Substitutions in a nanobody against a Streptomyces helix-turn-helix domain-containing protein

Target sequence: MEEQAFNTAVAGLIREARKRAGVTQVYLGRRAGLSRGSIANIEAGTQVPPLYRLALIALALNVQPAELLPPLQPDEAADLPARHAADVAAVWAQASKMRGDHGEG

Starting nanobody, numbered sequentially along the chain: QVQLVESGGGLVQAGGSLRLSCAASGSISSIIAMGWYRQAPGKQRELVAAIFSDGGINYADSVKGRFTLSRDNAKNTVYLQMNSLKPEDTAVYYCNVFTRRSYWGQGTQVTVSS

Predicted complex (target, then binder):
């Protein structure tokens, strides 16, 4: 997963959550210990919030931190079999060798 | 699976315009963001513009006021209108769709001659 696309998605999720909560960037900055400019940069995707600041943002918006992150696809056939592939490939190499697709998911 | 079909690139003189399009199909019920990235030779891929599920749009500073991203929700298609093109806009432009992971188009060359 490319880092910039992930950070862009996080920026969008934060902005959407702020808009749903009906609060300004100034208000959110005060609650998260950040300037309005930092909130604007975070929502633009040009500044990545530290983990603790993300938690404060979530708290201020009355959401869980996980709602400000993309739901990841932990068992992508292309990635998970490859990432844990030492174990999975050993099992599947004896049962099936036609599973080599690295599809999306 | 998500499939992306890109079109609209080409060669244009500085000051000219191009319009890129990208249609997404497949497992697209959970799109978080759609948009365009670009990569010039020897450089890292960078965001150009992205549109989110609520209709909010982020633009790179270098393209604000010149590029306009729009979306046809019925067709899951995004359009990038590129006006006042400069030689520094020369790059391969990639469509991106982010669902639970990132999906990329094959890229389309945009070349702006001075």
């Amino acid at each position: 997963m490319e880092e910039q696309a992930f950070n862009t998605a996080v920026a969008g999720l934060i902005r959407e959550a702020r808009k749903r909560a009906g609060v300004t960037q100034v208000y959110l900055g005060r609650r998260a210990g950040l300037s309005r400019g930092s909130i604007a940069n975070i929502e633009a995707g040009t500044q990545v919030p530290p983990l603790y600041r993300l938690a404060l943002i979530a708290l201020a918006l009355n959401v869980q931190p996980a709602e400000l992150l993309p739901p990841l696809q932990p068992d992508e056939a292309a990635d998970l079999p490859a990432r844990h592939a030492a174990d999975v490939a050993a099992v599947w190499a004896q049962a099936s060798k036609m599973r080599g697709d690295h599809g999306e998911g | 699976q998500v499939q992306l079909v890109e079109s609209g690139g080409g060669l244009v003189q500085a000051g000219g315009s191009l319009r890129l399009s990208c249609a997404a199909s497949g497992s697209i019920s959970s799109i978080i963001a759609m948009g365009w990235y670009r990569q010039a030779p020897g450089k890292q891929r960078e965001l150009v513009a992205a549109i989110f599920s609520d209709g909010g749009i982020n633009y790179a500073d270098s393209v604000k006021g010149r590029f306009t991203l729009s979306r046809d929700n019925a067709k899951n298609t995004v359009y990038l209108q590129m006006n006042s093109l400069k030689p520094e806009d020369t790059a391969v432009y990639y469509c991106n769709v982010f669902t639970r992971r990132s999906y990329w188009g094959q890229g389309t060359q945009v070349t702006v001659s001075s």

All structures and effects on binding here are computed predictions, not measurements.

1. When it comes to D54P with G56L, both in CDR2, predicted binding gets far worse, and the starting nanobody remains the working design. The backbone of D54 hydrogen-bonds to target E16, despite their like charges, while G56 only grazes target R15. The variant has no reliable placement on the target. Proline lacks a backbone NH and leucine adds bulk, so either could disturb this loop.

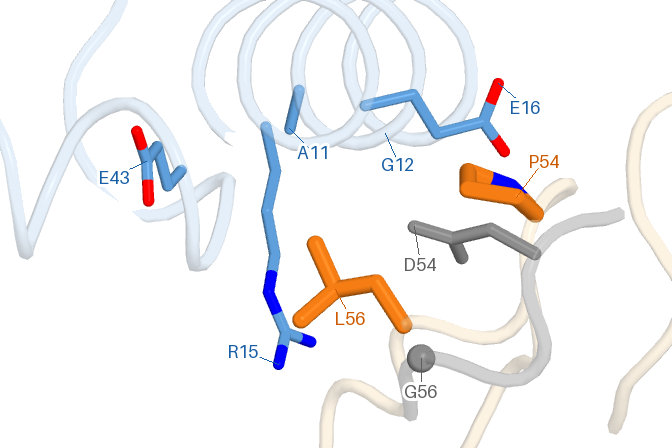
D54P and G56L near target R15 and E16, with old side chains in gray, new ones in orange and target residues in blue. Throughout, dashed lines are the polar contacts of just the one model drawn; the text follows the consensus of the predictions, so the two can differ.

2. Taken as a pair, G56N and Y103H appear binding-neutral in the prediction, and neither is kept. N56 lies against target R15 and hydrogen-bonds to it, while CDR3 position 103 has no lasting contact with either side chain. Elsewhere, framework L47 loses touch with target T8. An added hydrogen bond need not improve a design.

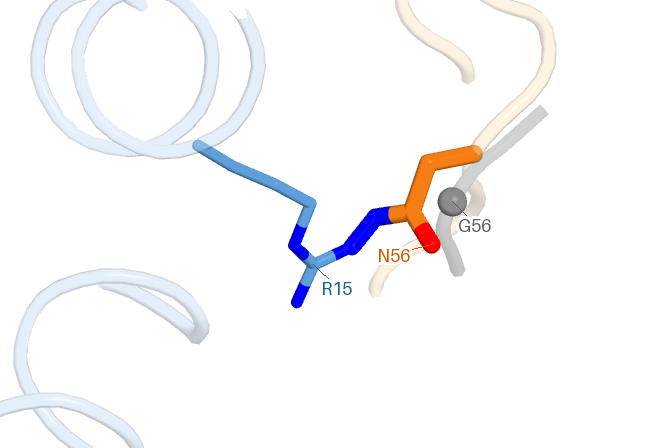
G56N beside target R15.

3. F52H with R100N gives what is predicted to be a far poorer binder than the working design, so both are dropped. F52 in CDR2 rests on target T8 and G12, and R100 in CDR3 on target L72 and Q73. The variant cannot be placed with confidence. Both replacements are smaller, and histidine is more polar than phenylalanine, so lost packing at either site is plausible.

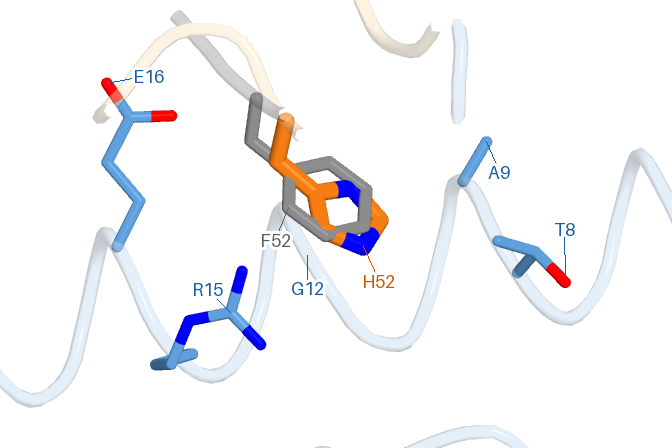
F52H with target T8, G12 and R15.

4. Assessed with S30G and S102N, the binder is predicted to outperform the working design, and both substitutions are carried forward. Position 30 in CDR1 has no stable contact before or after. In CDR3, S102 skims target A5, and N102 also lightly reaches target M1 and E76.

The whole pose shifts. Binder I32 trades target A9 and P70 for G12 and E16, framework R45 meets target E2, and L47 leaves target T8. The gain may come from this reseating, which cannot be assigned to either substitution.

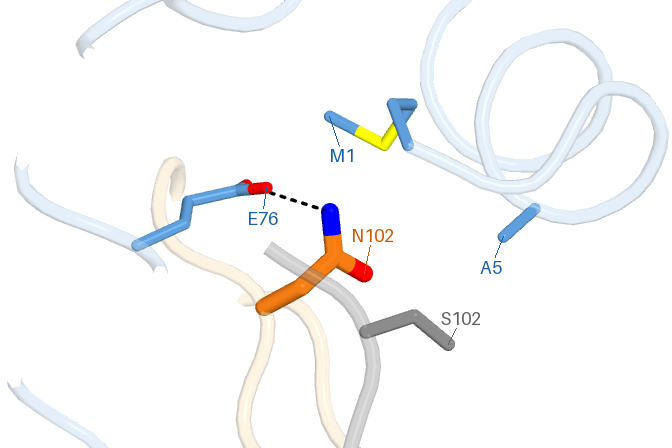
S102N with target M1, A5 and E76.

5. Next is the F52I and G56K variant, whose modelled binding is weaker than that of the working design; it is set aside. F52 now covers target T8, A11, G12, R15 and A44, whereas isoleucine gives up G12 and R15. A broad, flat ring probably suits the shallow helix surface that glycine leaves exposed.

K56 loses the light touch of G56 on target R15. Binder N58 also loses its hydrogen bond to the target A44 backbone, and binder R100 comes near the like-charged target R20.

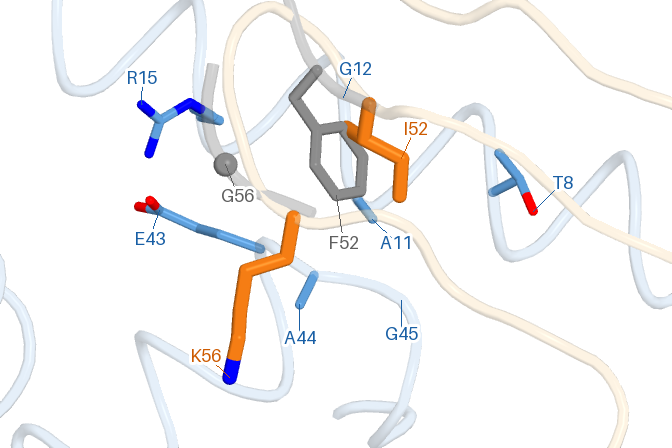
F52I and G56K with target T8, A11, G12, R15 and A44.

6. Now, with A33K and Y103H, predicted binding gets far worse, and the working design stands. A33 in CDR1 just reaches target T8, Y103 has no persistent contact, and no dependable pose emerges for the variant. Since Y103H was tolerated in variant 2, the likelier cause is a long, charged lysine in the space of an alanine.

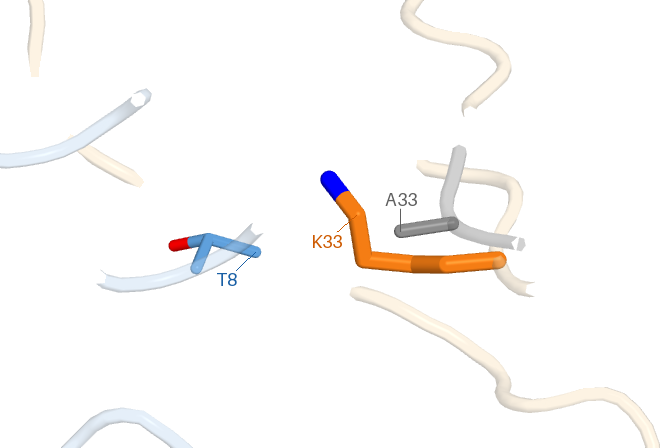
A33K beside target T8.

7. Taken together, F52L and R101I appear strongly to disfavor binding in the model and are discarded. The variant's position on the target is uncertain. R101 in CDR3 only brushes target D75, whereas F52 spans the patch from target T8 to A44. Loss of the ring is therefore the more plausible cause, although R101I is not tested alone.

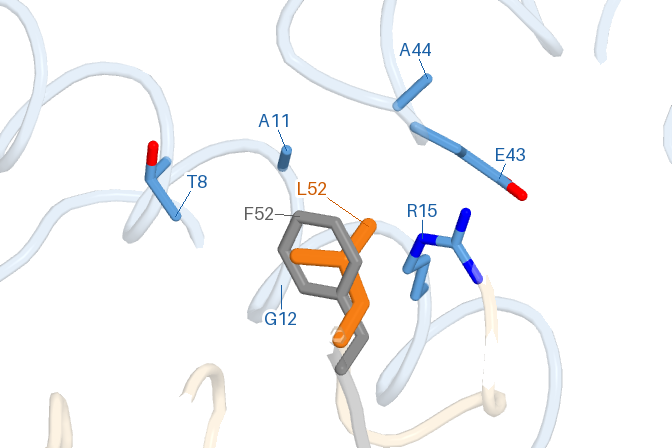
F52L with target T8, A11, G12, R15 and A44.

8. S29F with A33V, both in CDR1, yields a binder predicted to be better than the working design, which takes up both. Neither S29 nor F29 holds a target contact. V33 turns alanine's marginal touch on target T8 into real packing, and framework Y37 gains a hydrogen bond to the target A5 backbone. Valine plausibly fills a small gap, though an indirect effect of F29 remains possible.

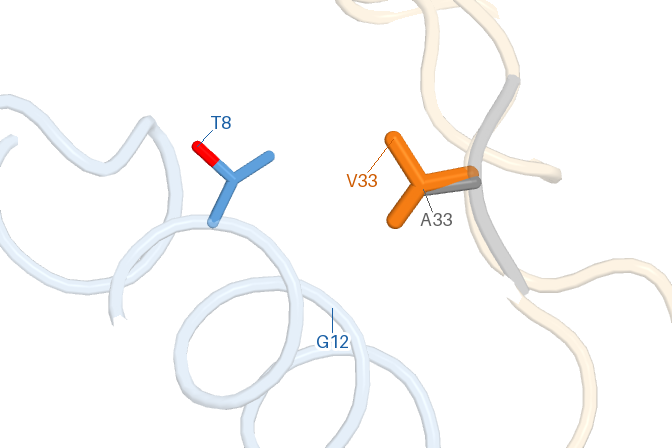
A33V with target T8 and G12.

9. Assessed with V33W and S53R, the binder is predicted to fall far short of the working design, and neither is adopted. V33 sits against target T8, and S53 in CDR2 hydrogen-bonds to target E16. The variant finds no convincing pose. Arginine might seem a natural partner for glutamate, but both new side chains are much larger and may crowd the helix.

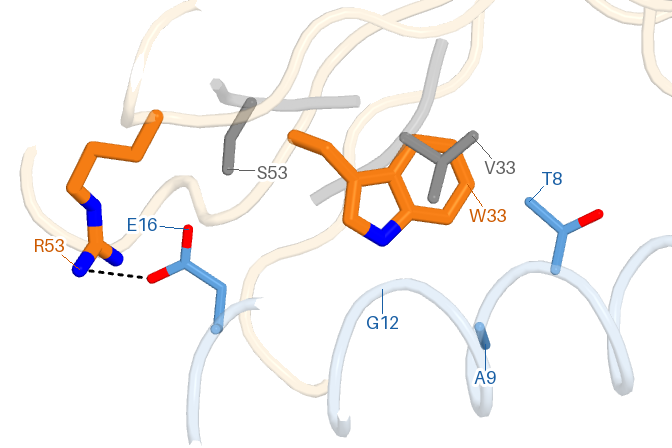
V33W and S53R with target T8, G12 and E16.

10. For the N58K and F98R variant, computed binding is far weaker than that of the working design, which is retained. N58 in CDR2 hydrogen-bonds to the target A44 backbone, and F98 in CDR3 lies on target A9, L13 and P70. No trustworthy complex is obtained. Arginine would bring charge into a nonpolar patch, and lysine may not reproduce asparagine's short hydrogen bond; either could be responsible.

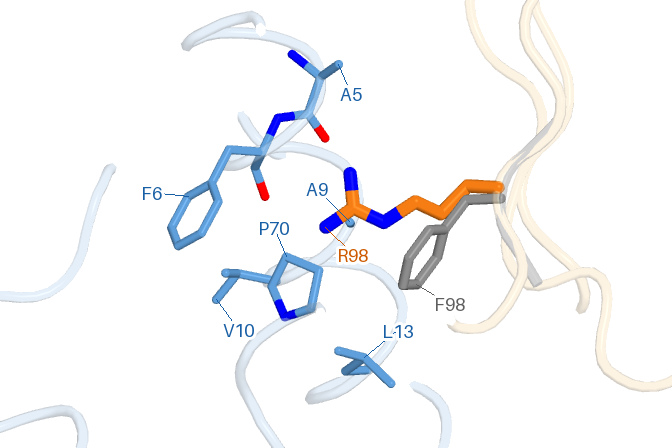
F98R with target A9, L13 and P70.

11. When it comes to I32Y and N102H, predicted binding stays about where it was, and the pair is not carried forward. Y32 in CDR1 covers target G12, L13 and E16, just as isoleucine does. H102 improves on asparagine's faint contacts, settling against target M1 and A5 and hydrogen-bonding to the A5 backbone.

Binder R100 gains a hydrogen bond to the target E67 backbone. However, Y37 loses its bond to target A5, and D54 loses its packing and salt bridge with target K19. These gains and losses may cancel.

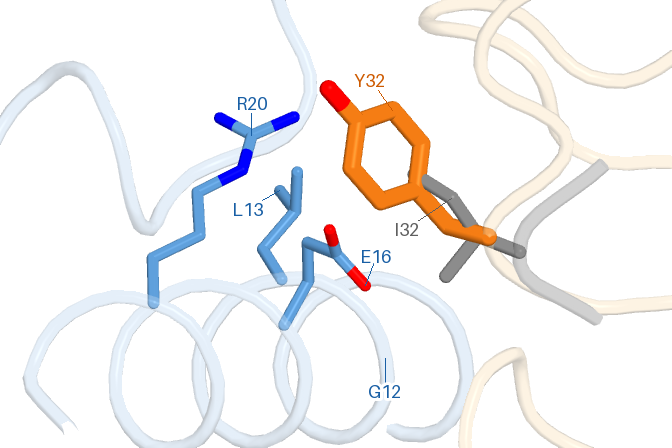
I32Y with target G12, L13 and E16.

12. Taken as a pair, F52L and D54L are predicted to disfavor binding heavily, and the working design is unchanged. D54 now forms salt bridges with target R15 and K19, which leucine cannot make, and position 52 again loses its ring over target T8 and G12. The variant has no well-defined pose. Since F52L also appears in variant 7, this result says little about D54L itself.

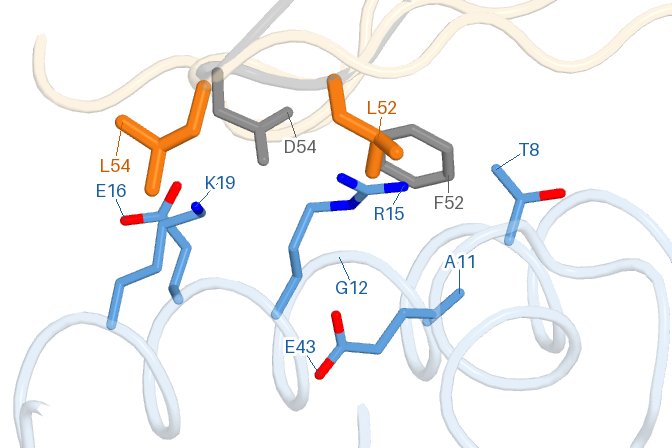
F52L and D54L with target T8, G12, R15 and K19.

13. I32D with N58L is, by prediction, a far poorer binder than the working design, and both are left behind. The model cannot settle on a placement. Aspartate would put a negative charge where I32 touches target G12, L13 and the acidic E16. Leucine has no side-chain group to replace the hydrogen bond from N58 to target A44. Either change could account for the result.

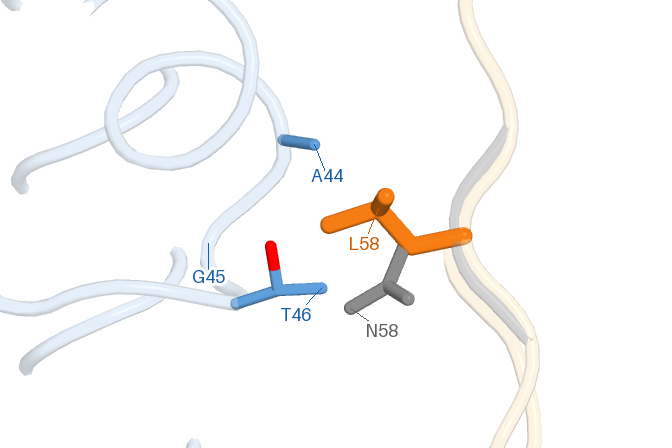
N58L near target A44, G45 and T46.

14. Assessed with I32Q and D54Q, the binder is expected to underperform the working design by a wide margin, so neither stays. Its pose is unresolved. Glutamine at 32 offers target L13 a more polar partner than isoleucine or the tolerated tyrosine. At 54 it can still hydrogen-bond, but lacks the charge that pairs with target R15 and K19. The two effects cannot be separated.

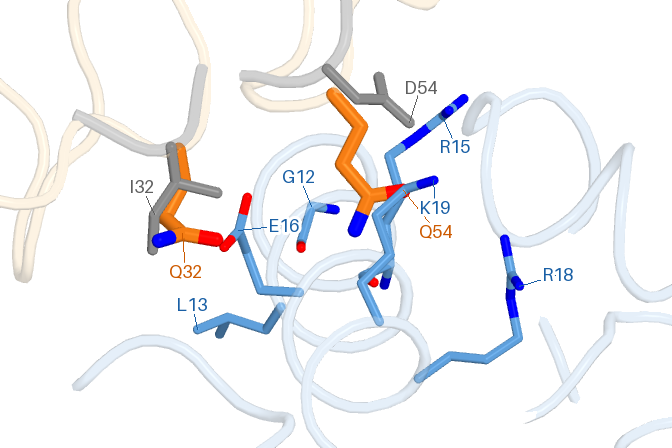
I32Q and D54Q with target L13, R15, E16 and K19.

15. In the V33S and S53H variant, modelled binding is far weaker than that of the working design, and the pair is dropped. No credible arrangement on the target results. Serine at 33 would remove valine's nonpolar surface from target T8, while histidine may be too large to preserve the hydrogen bond from position 53 to target E16.

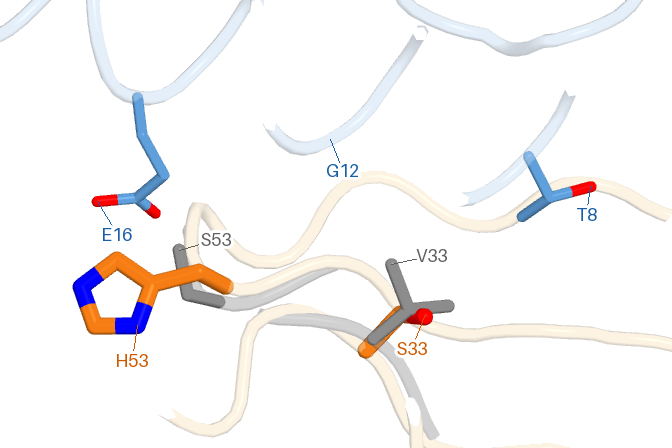
V33S and S53H with target T8, G12 and E16.

16. Now, with V33I and S53Y, predicted binding gets far worse, and the working design holds. The variant again lacks a reliable pose. Isoleucine adds just one carbon beside target T8, whereas tyrosine puts a large ring in place of serine at target E16. Crowding at 53 would fit variants 9 and 15 too, but all three also change position 33.

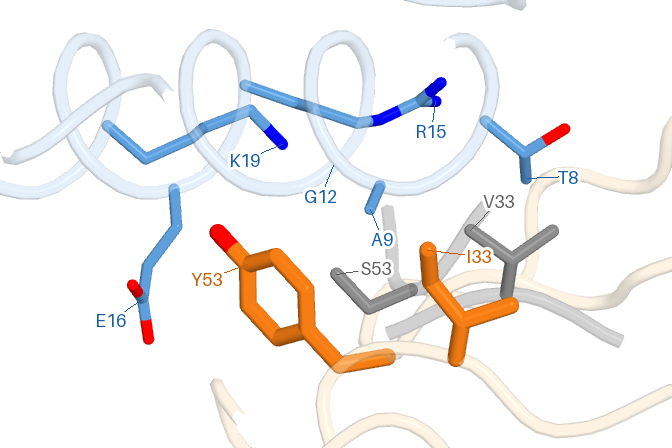
V33I and S53Y with target T8, G12 and E16.

17. Taken together, R101E and N102F in CDR3 are predicted to favor binding, and both enter the working design. Position 101 has no sustained contact with either charge. N102 only skims target M1 and A5, but F102 rests firmly on both and extends to target A9 and P70, which binder F98 also touches.

Binder R100 gains a hydrogen bond to the target E67 backbone, and Y37 loses its bond to target A5. Histidine in variant 11 does not reach A9 or P70, so wider nonpolar coverage is a plausible source of the gain, although F102 is not tested without E101.

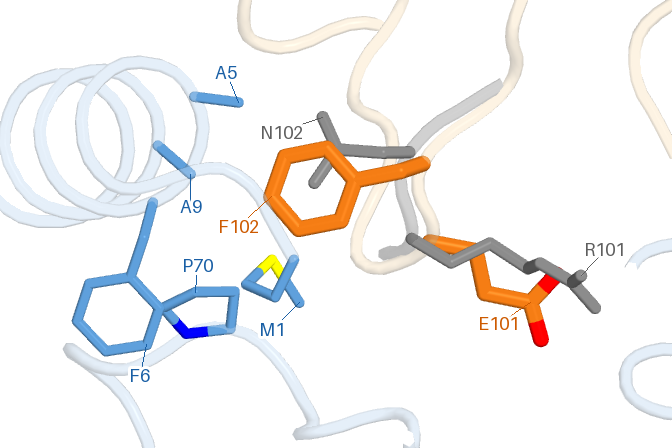
N102F and R101E with target M1, A5, A9 and P70.

The best design overall is variant 17, carrying S29F, S30G, A33V, R101E and, by way of asparagine, S102F. It is predicted to bind far better than the start, with moderate confidence in its interface.

Final sequence: QVQLVESGGGLVQAGGSLRLSCAASGSIFGIIVMGWYRQAPGKQRELVAAIFSDGGINYADSVKGRFTLSRDNAKNTVYLQMNSLKPEDTAVYYCNVFTREFYWGQGTQVTVSS

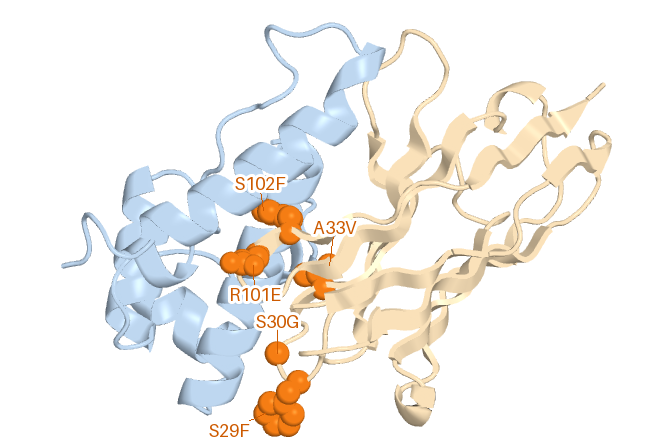
The final complex, with the target in pale blue, the binder in pale orange and side chains that differ from the start as orange spheres.

For this target, the predictions favor close nonpolar coverage of the N-terminal helix. Aromatic binder residues carry much of it: F52 over target T8, A11, G12, R15 and A44, and F98 and F102 around target A9 and P70. A compact valine suits position 33 beside target T8, and position 32 accommodates isoleucine or tyrosine near target G12.

The favored polar contacts join binder S53 to target E16, acidic D54 to the basic target R15 and K19, and N58 and R100 to the target backbone at A44 and E67. The framework contributes too, with Y37, L47 and W104 against the start of the helix and R45 in a salt bridge with target E2.

The predictions argue against replacing F52, placing charge at 32, 33 or 98, enlarging S53, and removing the acid at 54 or the amide at 58. Because every variant changes two positions, each of these preferences is an inference from paired substitutions.